# Replacing interface residues in a nanobody against NrdR

The starting design was a 115-residue nanobody modelled against a mostly helical surface of its target, the ATP-cone domain of the transcriptional repressor NrdR from Geobacter sulfurreducens. All structures and binding effects described here were computed by structure prediction, not measured in a laboratory.

Target sequence: PLVLKKDGRREPFDRLKLIAGIQKACEKRQVSRETIERLVDRLEARLPELGEKEVPSTTIGEWVMTELHDIDEVAYVRFASVYRSFKDVNE

Starting nanobody: QVQLQESGGGLVQAGGSLRLSCAASGSISSIKILTWYRQAPGKQREWVATMYDGLPPEYASSVEGRFTLSRDNAKNTVYLQMNSLKPEDTAVYYCNLPHGLRQYWGQGTQVTVSS

The two are predicted to dock like this:
């Protein structure tokens, strides 16, 4: 599905952009790139299950935050801080 | 499934206080992010405040200093303490909980502030 940005733009889901954003939040944390890739794999597998043509970028960002909360609390805080500044995630 | 129930709204004089509650139930172990919105008749829904587990909460400039978020983890409930209420705070207040790739909303609670 397309990603609906806060400014109303629609963009294709960009896996690499999202991974890069999560990796930045996980700098100097014990969170492997493989763990990040598996998180994004789970997201990609679930997006079609929603049955929606579009998914708000805020929904994706919030999901990433809640998943990171279960993985590494510092990474969660860092990701949430960046997310709050943009109110859009890198998709 | 997750259900949200707002409560604590009512009629109050300007300068008064109310405490709203948002109780989460169903398939949820903890509240990690919760947001309050409000909507006055004929207006767009307005962001009020967001609670993050482990971070300071954020408030809209229009309510900062007057509204305070708090939580009771044992009850999976988030509170919005609203002090120094003004007539422009009159609205239906909604809580929003992201969980899974879904957004959950309560039915809302009416807050009416008379002058």
């Amino acid at each position: 599905p397309l990603v609906l940005k806060k400014d109303g733009r629609r963009e294709p889901f960009d896996r690499l952009k999202l991974i890069a954003g999560i990796q930045k939040a996980c700098e100097k944390r014990q969170v492997s790139r493989e763990t990040i890739e598996r998180l994004v794999d789970r997201l990609e597998a679930r997006l079609p299950e929603l049955g929606e043509k579009e998914v708000p970028s805020t929904t994706i960002g919030e999901w990433v935050m809640t998943e990171l909360h279960d993985i590494d609390e510092v990474a969660y805080v860092r990701f949430a801080s960046v997310y709050r500044s943009f109110k859009d995630v890198n998709e | 499934q997750v259900q949200l129930q707002e409560s604590g709204g009512g009629l109050v004089q300007a300068g008064g206080s109310l405490r709203l509650s948002c109780a989460a139930s169903g398939s949820i172990s903890s509240i990690k992010i919760l947001t309050w919105y409000r909507q006055a008749p004929g207006k767009q829904r307005e962001w009020v405040a967001t609670m993050y587990d482990g971070l300071p909460p954020e408030y809209a400039s229009s309510v900062e200093g007057r509204f305070t978020l708090s939580r009771d983890n044992a009850k999976n409930t988030v509170y919005l303490q609203m002090n120094s209420l003004k007539p422009e705070d009159t609205a239906v207040y909604y809580c929003n909980l992201p969980h899974g790739l879904r957004q959950y909303w309560g039915q809302g609670t009416q807050v009416t502030v008379s002058s």

Residues are numbered sequentially along each chain, not by an antibody scheme.

All three binding loops touched the target. In CDR1, Lys32 formed a salt bridge with target Asp70, and Ile33 rested on target Glu62 and Met65. In CDR2, Asp53 hydrogen-bonded to target His69 and Tyr76, Leu55 covered target Val77 and Ala80, and Tyr52, Pro56 and Glu58 gathered around target Arg84. In CDR3, Pro98 and Gln103 met target Glu62, while Leu101 lay among target Leu43, Arg46, Leu50, Thr59 and Trp63. This was the first working design.

## Round 1: D53G + E58P

The D53G + E58P variant was predicted to bind far less strongly than the working design. It could not be placed reliably, so any explanation is an inference. Glycine removed the side chain bonded to target His69, and proline removed the charge paired with target Arg84 and Lys87. Both could also have altered the backbone.

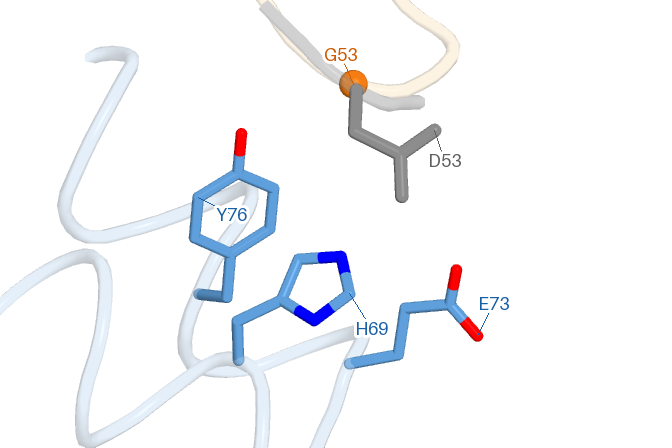
D53G overlaid on the earlier pose, with the old side chain in gray, the replacement in orange and target His69, Glu73 and Tyr76 in blue. In every panel, a dashed line is a polar contact in that particular model; the text goes by what most predictions agree on, which may be fewer bonds.

## Round 2: L55M + P98W

According to the prediction, L55M + P98W made the binder far worse at holding the target. No dependable arrangement emerged. Flexible methionine may have fitted target Val77 and Ala80 less well, or tryptophan may have crowded proline's spot beside target Glu62.

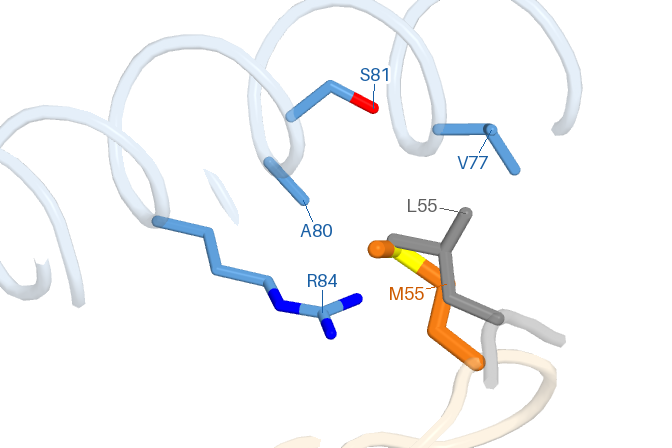
L55M beside target Val77, Ala80, Ser81 and Arg84.

## Round 3: Y52V + L55F

For Y52V + L55F, the model indicated impaired binding. The pose was uncertain, but valine plausibly lacked tyrosine's reach toward target Arg84, and phenylalanine may have been too bulky beside target Val77.

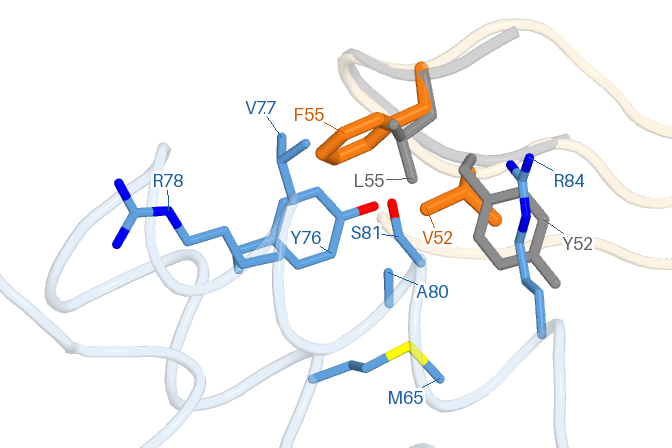
Y52V + L55F overlaid on the earlier pose, near target Val77, Ala80 and Arg84.

## Round 4: Y52D + G54Y

With Y52D + G54Y, predicted binding was far weaker than the working design's. The new contacts could not be trusted. Aspartate took away the ring lying against target Arg84, while tyrosine may have lacked room where glycine had only grazed target Val77.

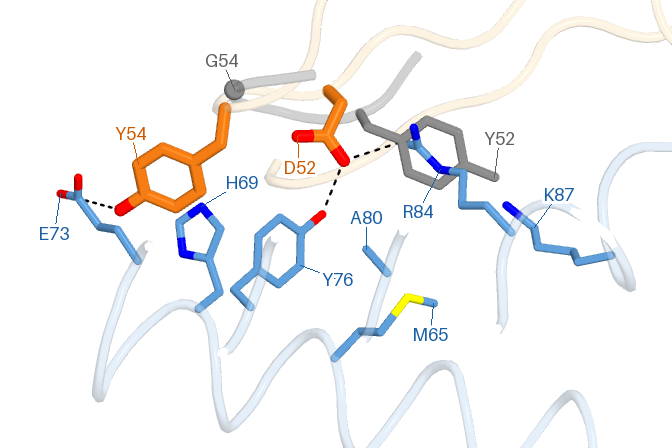
Y52D + G54Y near target His69, Tyr76 and Arg84.

## Round 5: E58D + Q103F

The prediction had E58D + Q103F holding the target better, and the variant became the working design. The shorter Asp58 kept the salt bridge to target Arg84 but not to Lys87. Phe103 exchanged a hydrogen bond with target Glu62 for contact with Thr59 and Trp63. That added surface may have helped, although neighbouring contacts also shifted and neither replacement was tested alone.

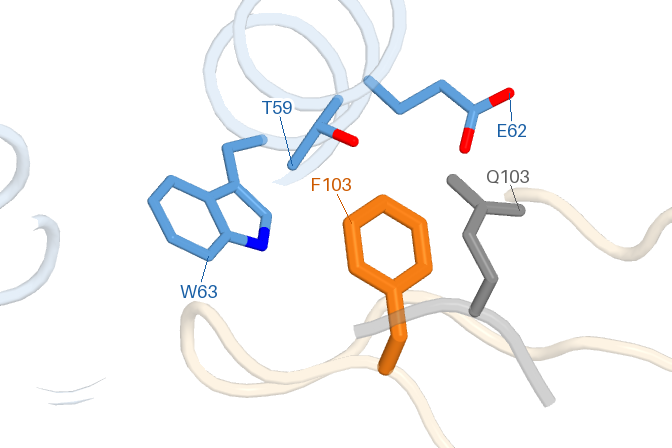
Q103F beside target Thr59, Glu62 and Trp63.

## Round 6: L101F + F103Q

Modelling L101F + F103Q gave greatly improved binding, and both were carried forward. Phe101 kept leucine's contacts with target Arg42, Arg46, Trp63 and Glu67 and added Leu43. The restored Gln103 regained its bond to target Glu62, while the backbones of binder Gly100 and Arg102 gained hydrogen bonds to target Arg46 and Trp63, respectively.

A flat ring suits a pocket lined by tryptophan, leucine and arginine stems, so the pair probably seated the whole loop better. The working design now differed from the start by E58D + L101F.

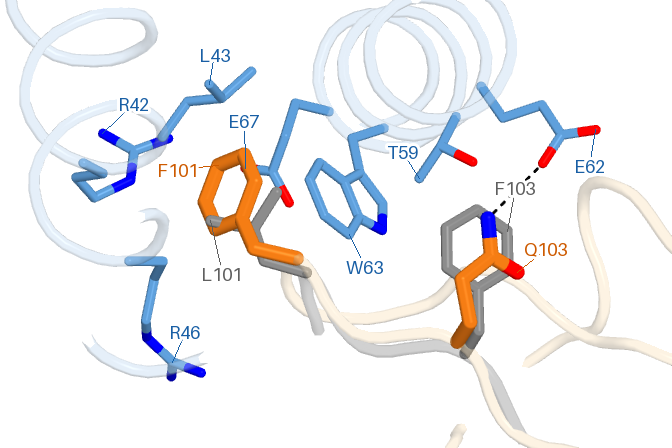
L101F + F103Q among target Leu43, Arg46, Glu62 and Trp63.

## Round 7: Y52F + F101W

The Y52F + F101W variant was expected to bind less strongly than the working design. Both rings kept the old contacts, with Phe52 also reaching target Tyr83 and Trp101 reaching target Leu39. However, binder Gly100 lost its backbone bond to target Arg46. The larger ring may have displaced the loop, or the missing tyrosine hydroxyl may have mattered.

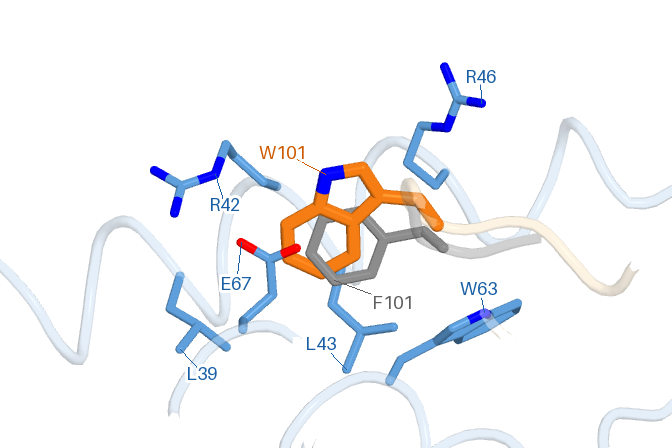
F101W among target Leu39, Leu43, Arg46 and Trp63.

## Round 8: D53S + F101L

In the prediction, D53S + F101L left the binder far worse at holding the target. Ser53 preserved the hydrogen bonds to target His69 and Tyr76 but no longer lay snugly against His69. Leu101 touched target Leu50 instead of Arg42 and Glu67, and binder Arg102 lost its backbone bond to target Trp63. Both loops seemed less well seated.

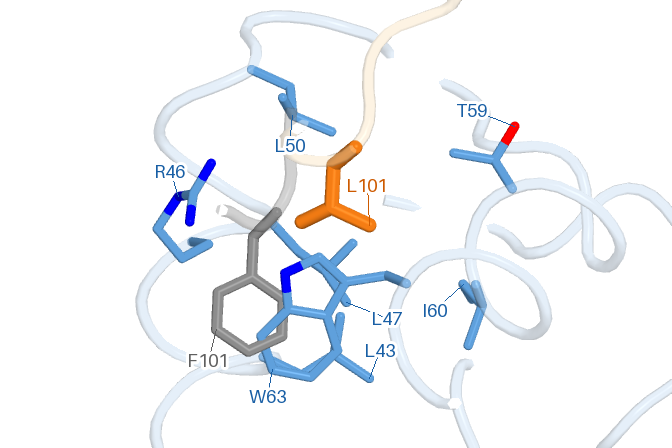
F101L among target Leu43, Arg46, Leu50 and Trp63.

## Round 9: I33L + F101L

The computed result for I33L + F101L was impaired binding. Leu33 lost contact with target Thr66, and Leu101 with target Leu43. A backbone bond to target Arg46 survived by moving from binder Gly100 to Leu101, which suggested that poorer side-chain fit was the cost.

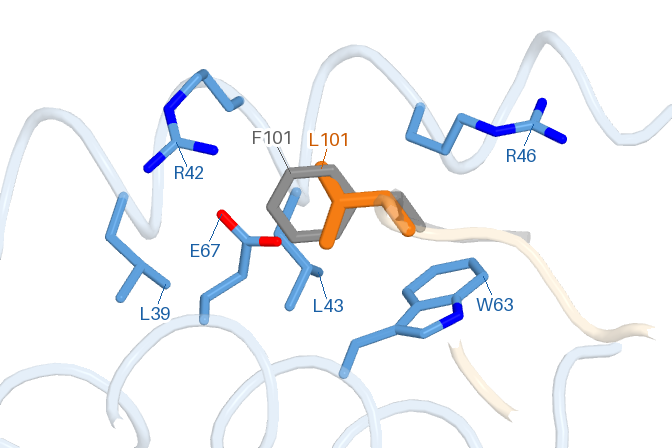
F101L near target Arg42, Arg46, Trp63 and Glu67.

## Round 10: K32R + L55R

The K32R + L55R variant was computed to bind far less strongly than the working design. Its placement was unreliable. Arg32 retained the charge that had paired with target Asp70, though in a different shape. Arg55 brought charge to a nonpolar patch at target Tyr76 and Val77, a possible mismatch.

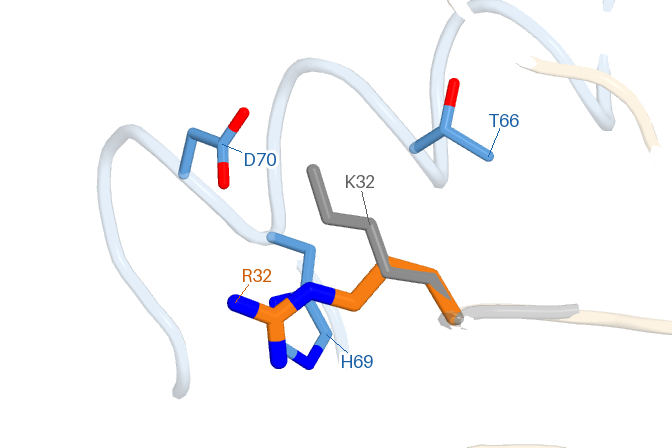
K32R overlaid on the earlier pose, beside target Thr66, His69 and Asp70.

## Round 11: P98A + F101L

According to the model, P98A + F101L greatly weakened the binder's hold. Ala98 still touched target Glu62, but Leu101 lost target Arg42 and Glu67. Hydrogen bonds from binder Asp53 to target His69 and binder Arg102 to target Trp63 also disappeared. Losing both proline's rigidity and the aromatic ring may have loosened CDR3.

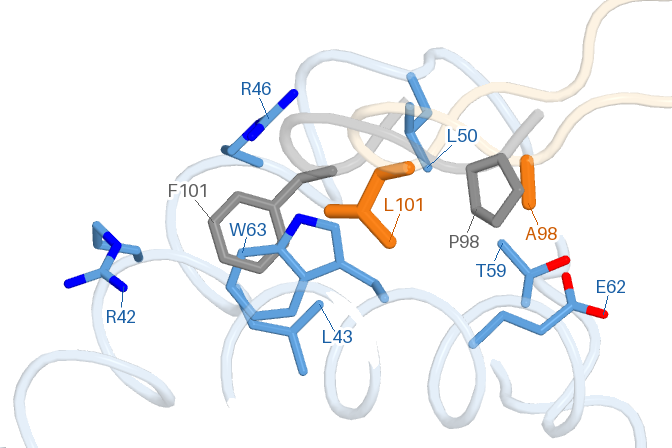
P98A + F101L near target Leu43, Arg46, Glu62 and Trp63.

## Round 12: D53I + G100K

For D53I + G100K, the model indicated improved binding, and both entered the working design. Ile53 gave up the hydrogen bond to target His69 but lay against the rings of both His69 and Tyr76, keeping its backbone bond to the latter. Lys100 traded glycine's backbone bond with target Arg46 for a salt bridge to Glu67. Binder Gln103 switched its hydrogen bond from target Glu62 to Thr59. The nonpolar contact, the charge pair or both could explain the gain.

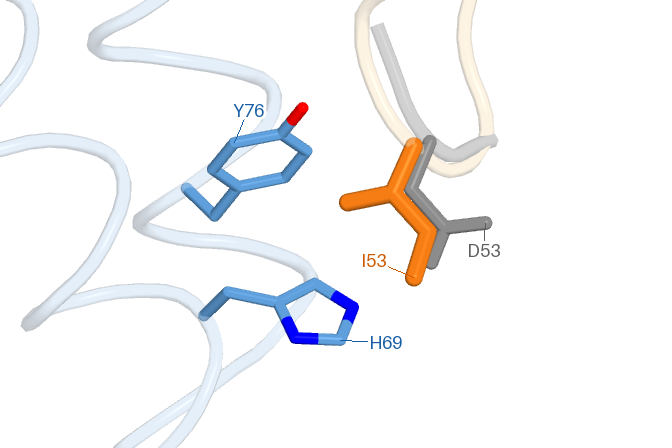
D53I beside target His69 and Tyr76.

## Round 13: D58W + F101V

Predicted binding for D58W + F101V fell far below that of the working design. No trustworthy pose was found. Tryptophan could not supply the salt bridges that Asp58 by now made with target Arg84 and Lys87, and valine was probably too small for the pocket beside target Trp63.

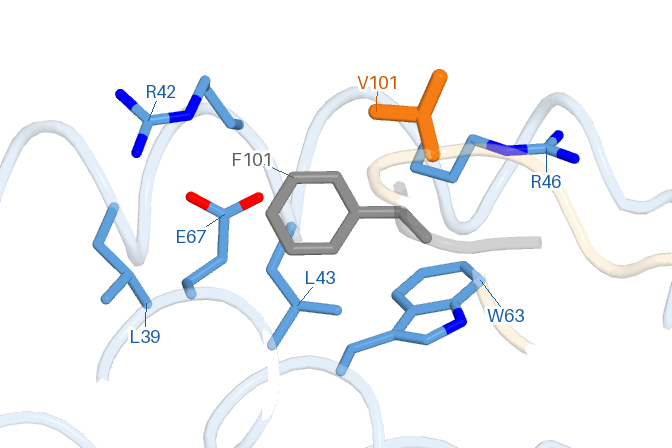
F101V among target Leu39, Leu43, Arg46 and Trp63.

## Round 14: Y52Q + K100Q

As predicted by the model, Y52Q + K100Q made the binder much worse at holding the target. Gln52 only brushed target Arg84, where tyrosine had rested, and neutral Gln100 lost the salt bridge to target Glu67. Binder Leu55 also slid from target Tyr76 and Val77 to Ala80, suggesting a wider disturbance of CDR2.

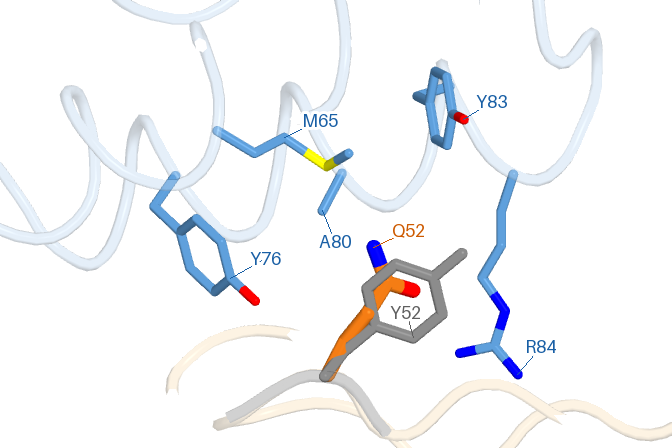
Y52Q near target Met65, Tyr76, Ala80 and Arg84.

## Round 15: F101Y + R102K

Modelling F101Y + R102K gave essentially unaltered binding, so the working design stayed. Tyr101 occupied the same pocket and hydrogen-bonded to the backbone of target Leu39. Lys102 kept the backbone bond to target Trp63 and, like arginine, put a positive charge near target Arg46. The similar chemistry apparently preserved what mattered.

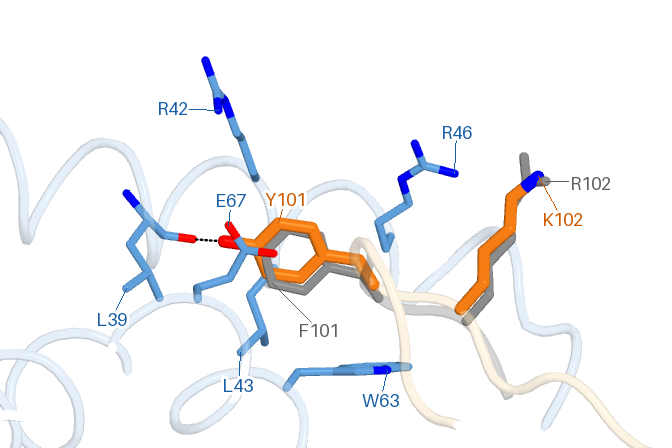
F101Y + R102K near target Leu39, Arg46 and Trp63.

## Round 16: L55A + D58F

The L55A + D58F variant was predicted to bind far less strongly than the working design. Ala55 no longer covered target Tyr76 and Val77, and Phe58 lost the salt bridges to target Arg84 and Lys87. Each merely skimmed Arg84, apparently offering little in return.

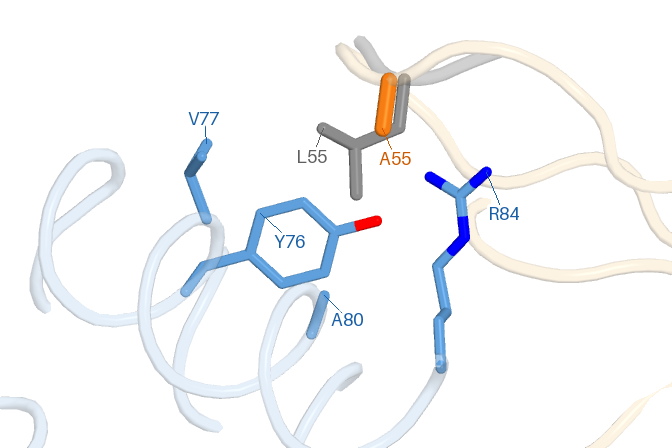
L55A near target Tyr76, Val77, Ala80 and Arg84.

## The resulting design

The best design came from round 12 and carried D53I + E58D + G100K + L101F. It was predicted to bind far better than the start, with a confidently modelled interface.

Final sequence: QVQLQESGGGLVQAGGSLRLSCAASGSISSIKILTWYRQAPGKQREWVATMYIGLPPDYASSVEGRFTLSRDNAKNTVYLQMNSLKPEDTAVYYCNLPHKFRQYWGQGTQVTVSS

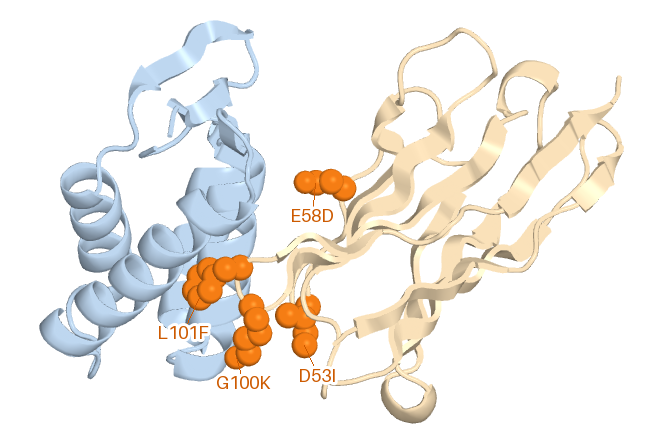
The whole final complex, with the target in pale blue, the binder in pale orange and side chains that differ from the start as orange spheres.

## What this target wants from a binder

Because replacements came in pairs, preferences at single positions remain inferences. In CDR3, the predictions favored phenylalanine at binder position 101, in the pocket around target Leu43, Arg46 and Trp63. Tyrosine appeared tolerated, whereas variants with leucine, valine or tryptophan fared worse. The favored loop also placed Lys100 opposite target Glu67 and bonded through its backbone to target Trp63.

In CDR2, the predictions favored Tyr52 against target Arg84, Ile53 against target His69 and Tyr76, Leu55 over target Tyr76 and Val77, and an acidic residue at 58 facing target Arg84 and Lys87. Binder Lys32, Ile33, Pro56, Pro98 and Gln103 completed the interface.

The predictions argued against removing the charge at binder position 58, losing the ring at 52 or 101, or replacing Leu55. Touching more of the target was not enough in itself: the favored designs combined well-sized nonpolar side chains with complementary charges.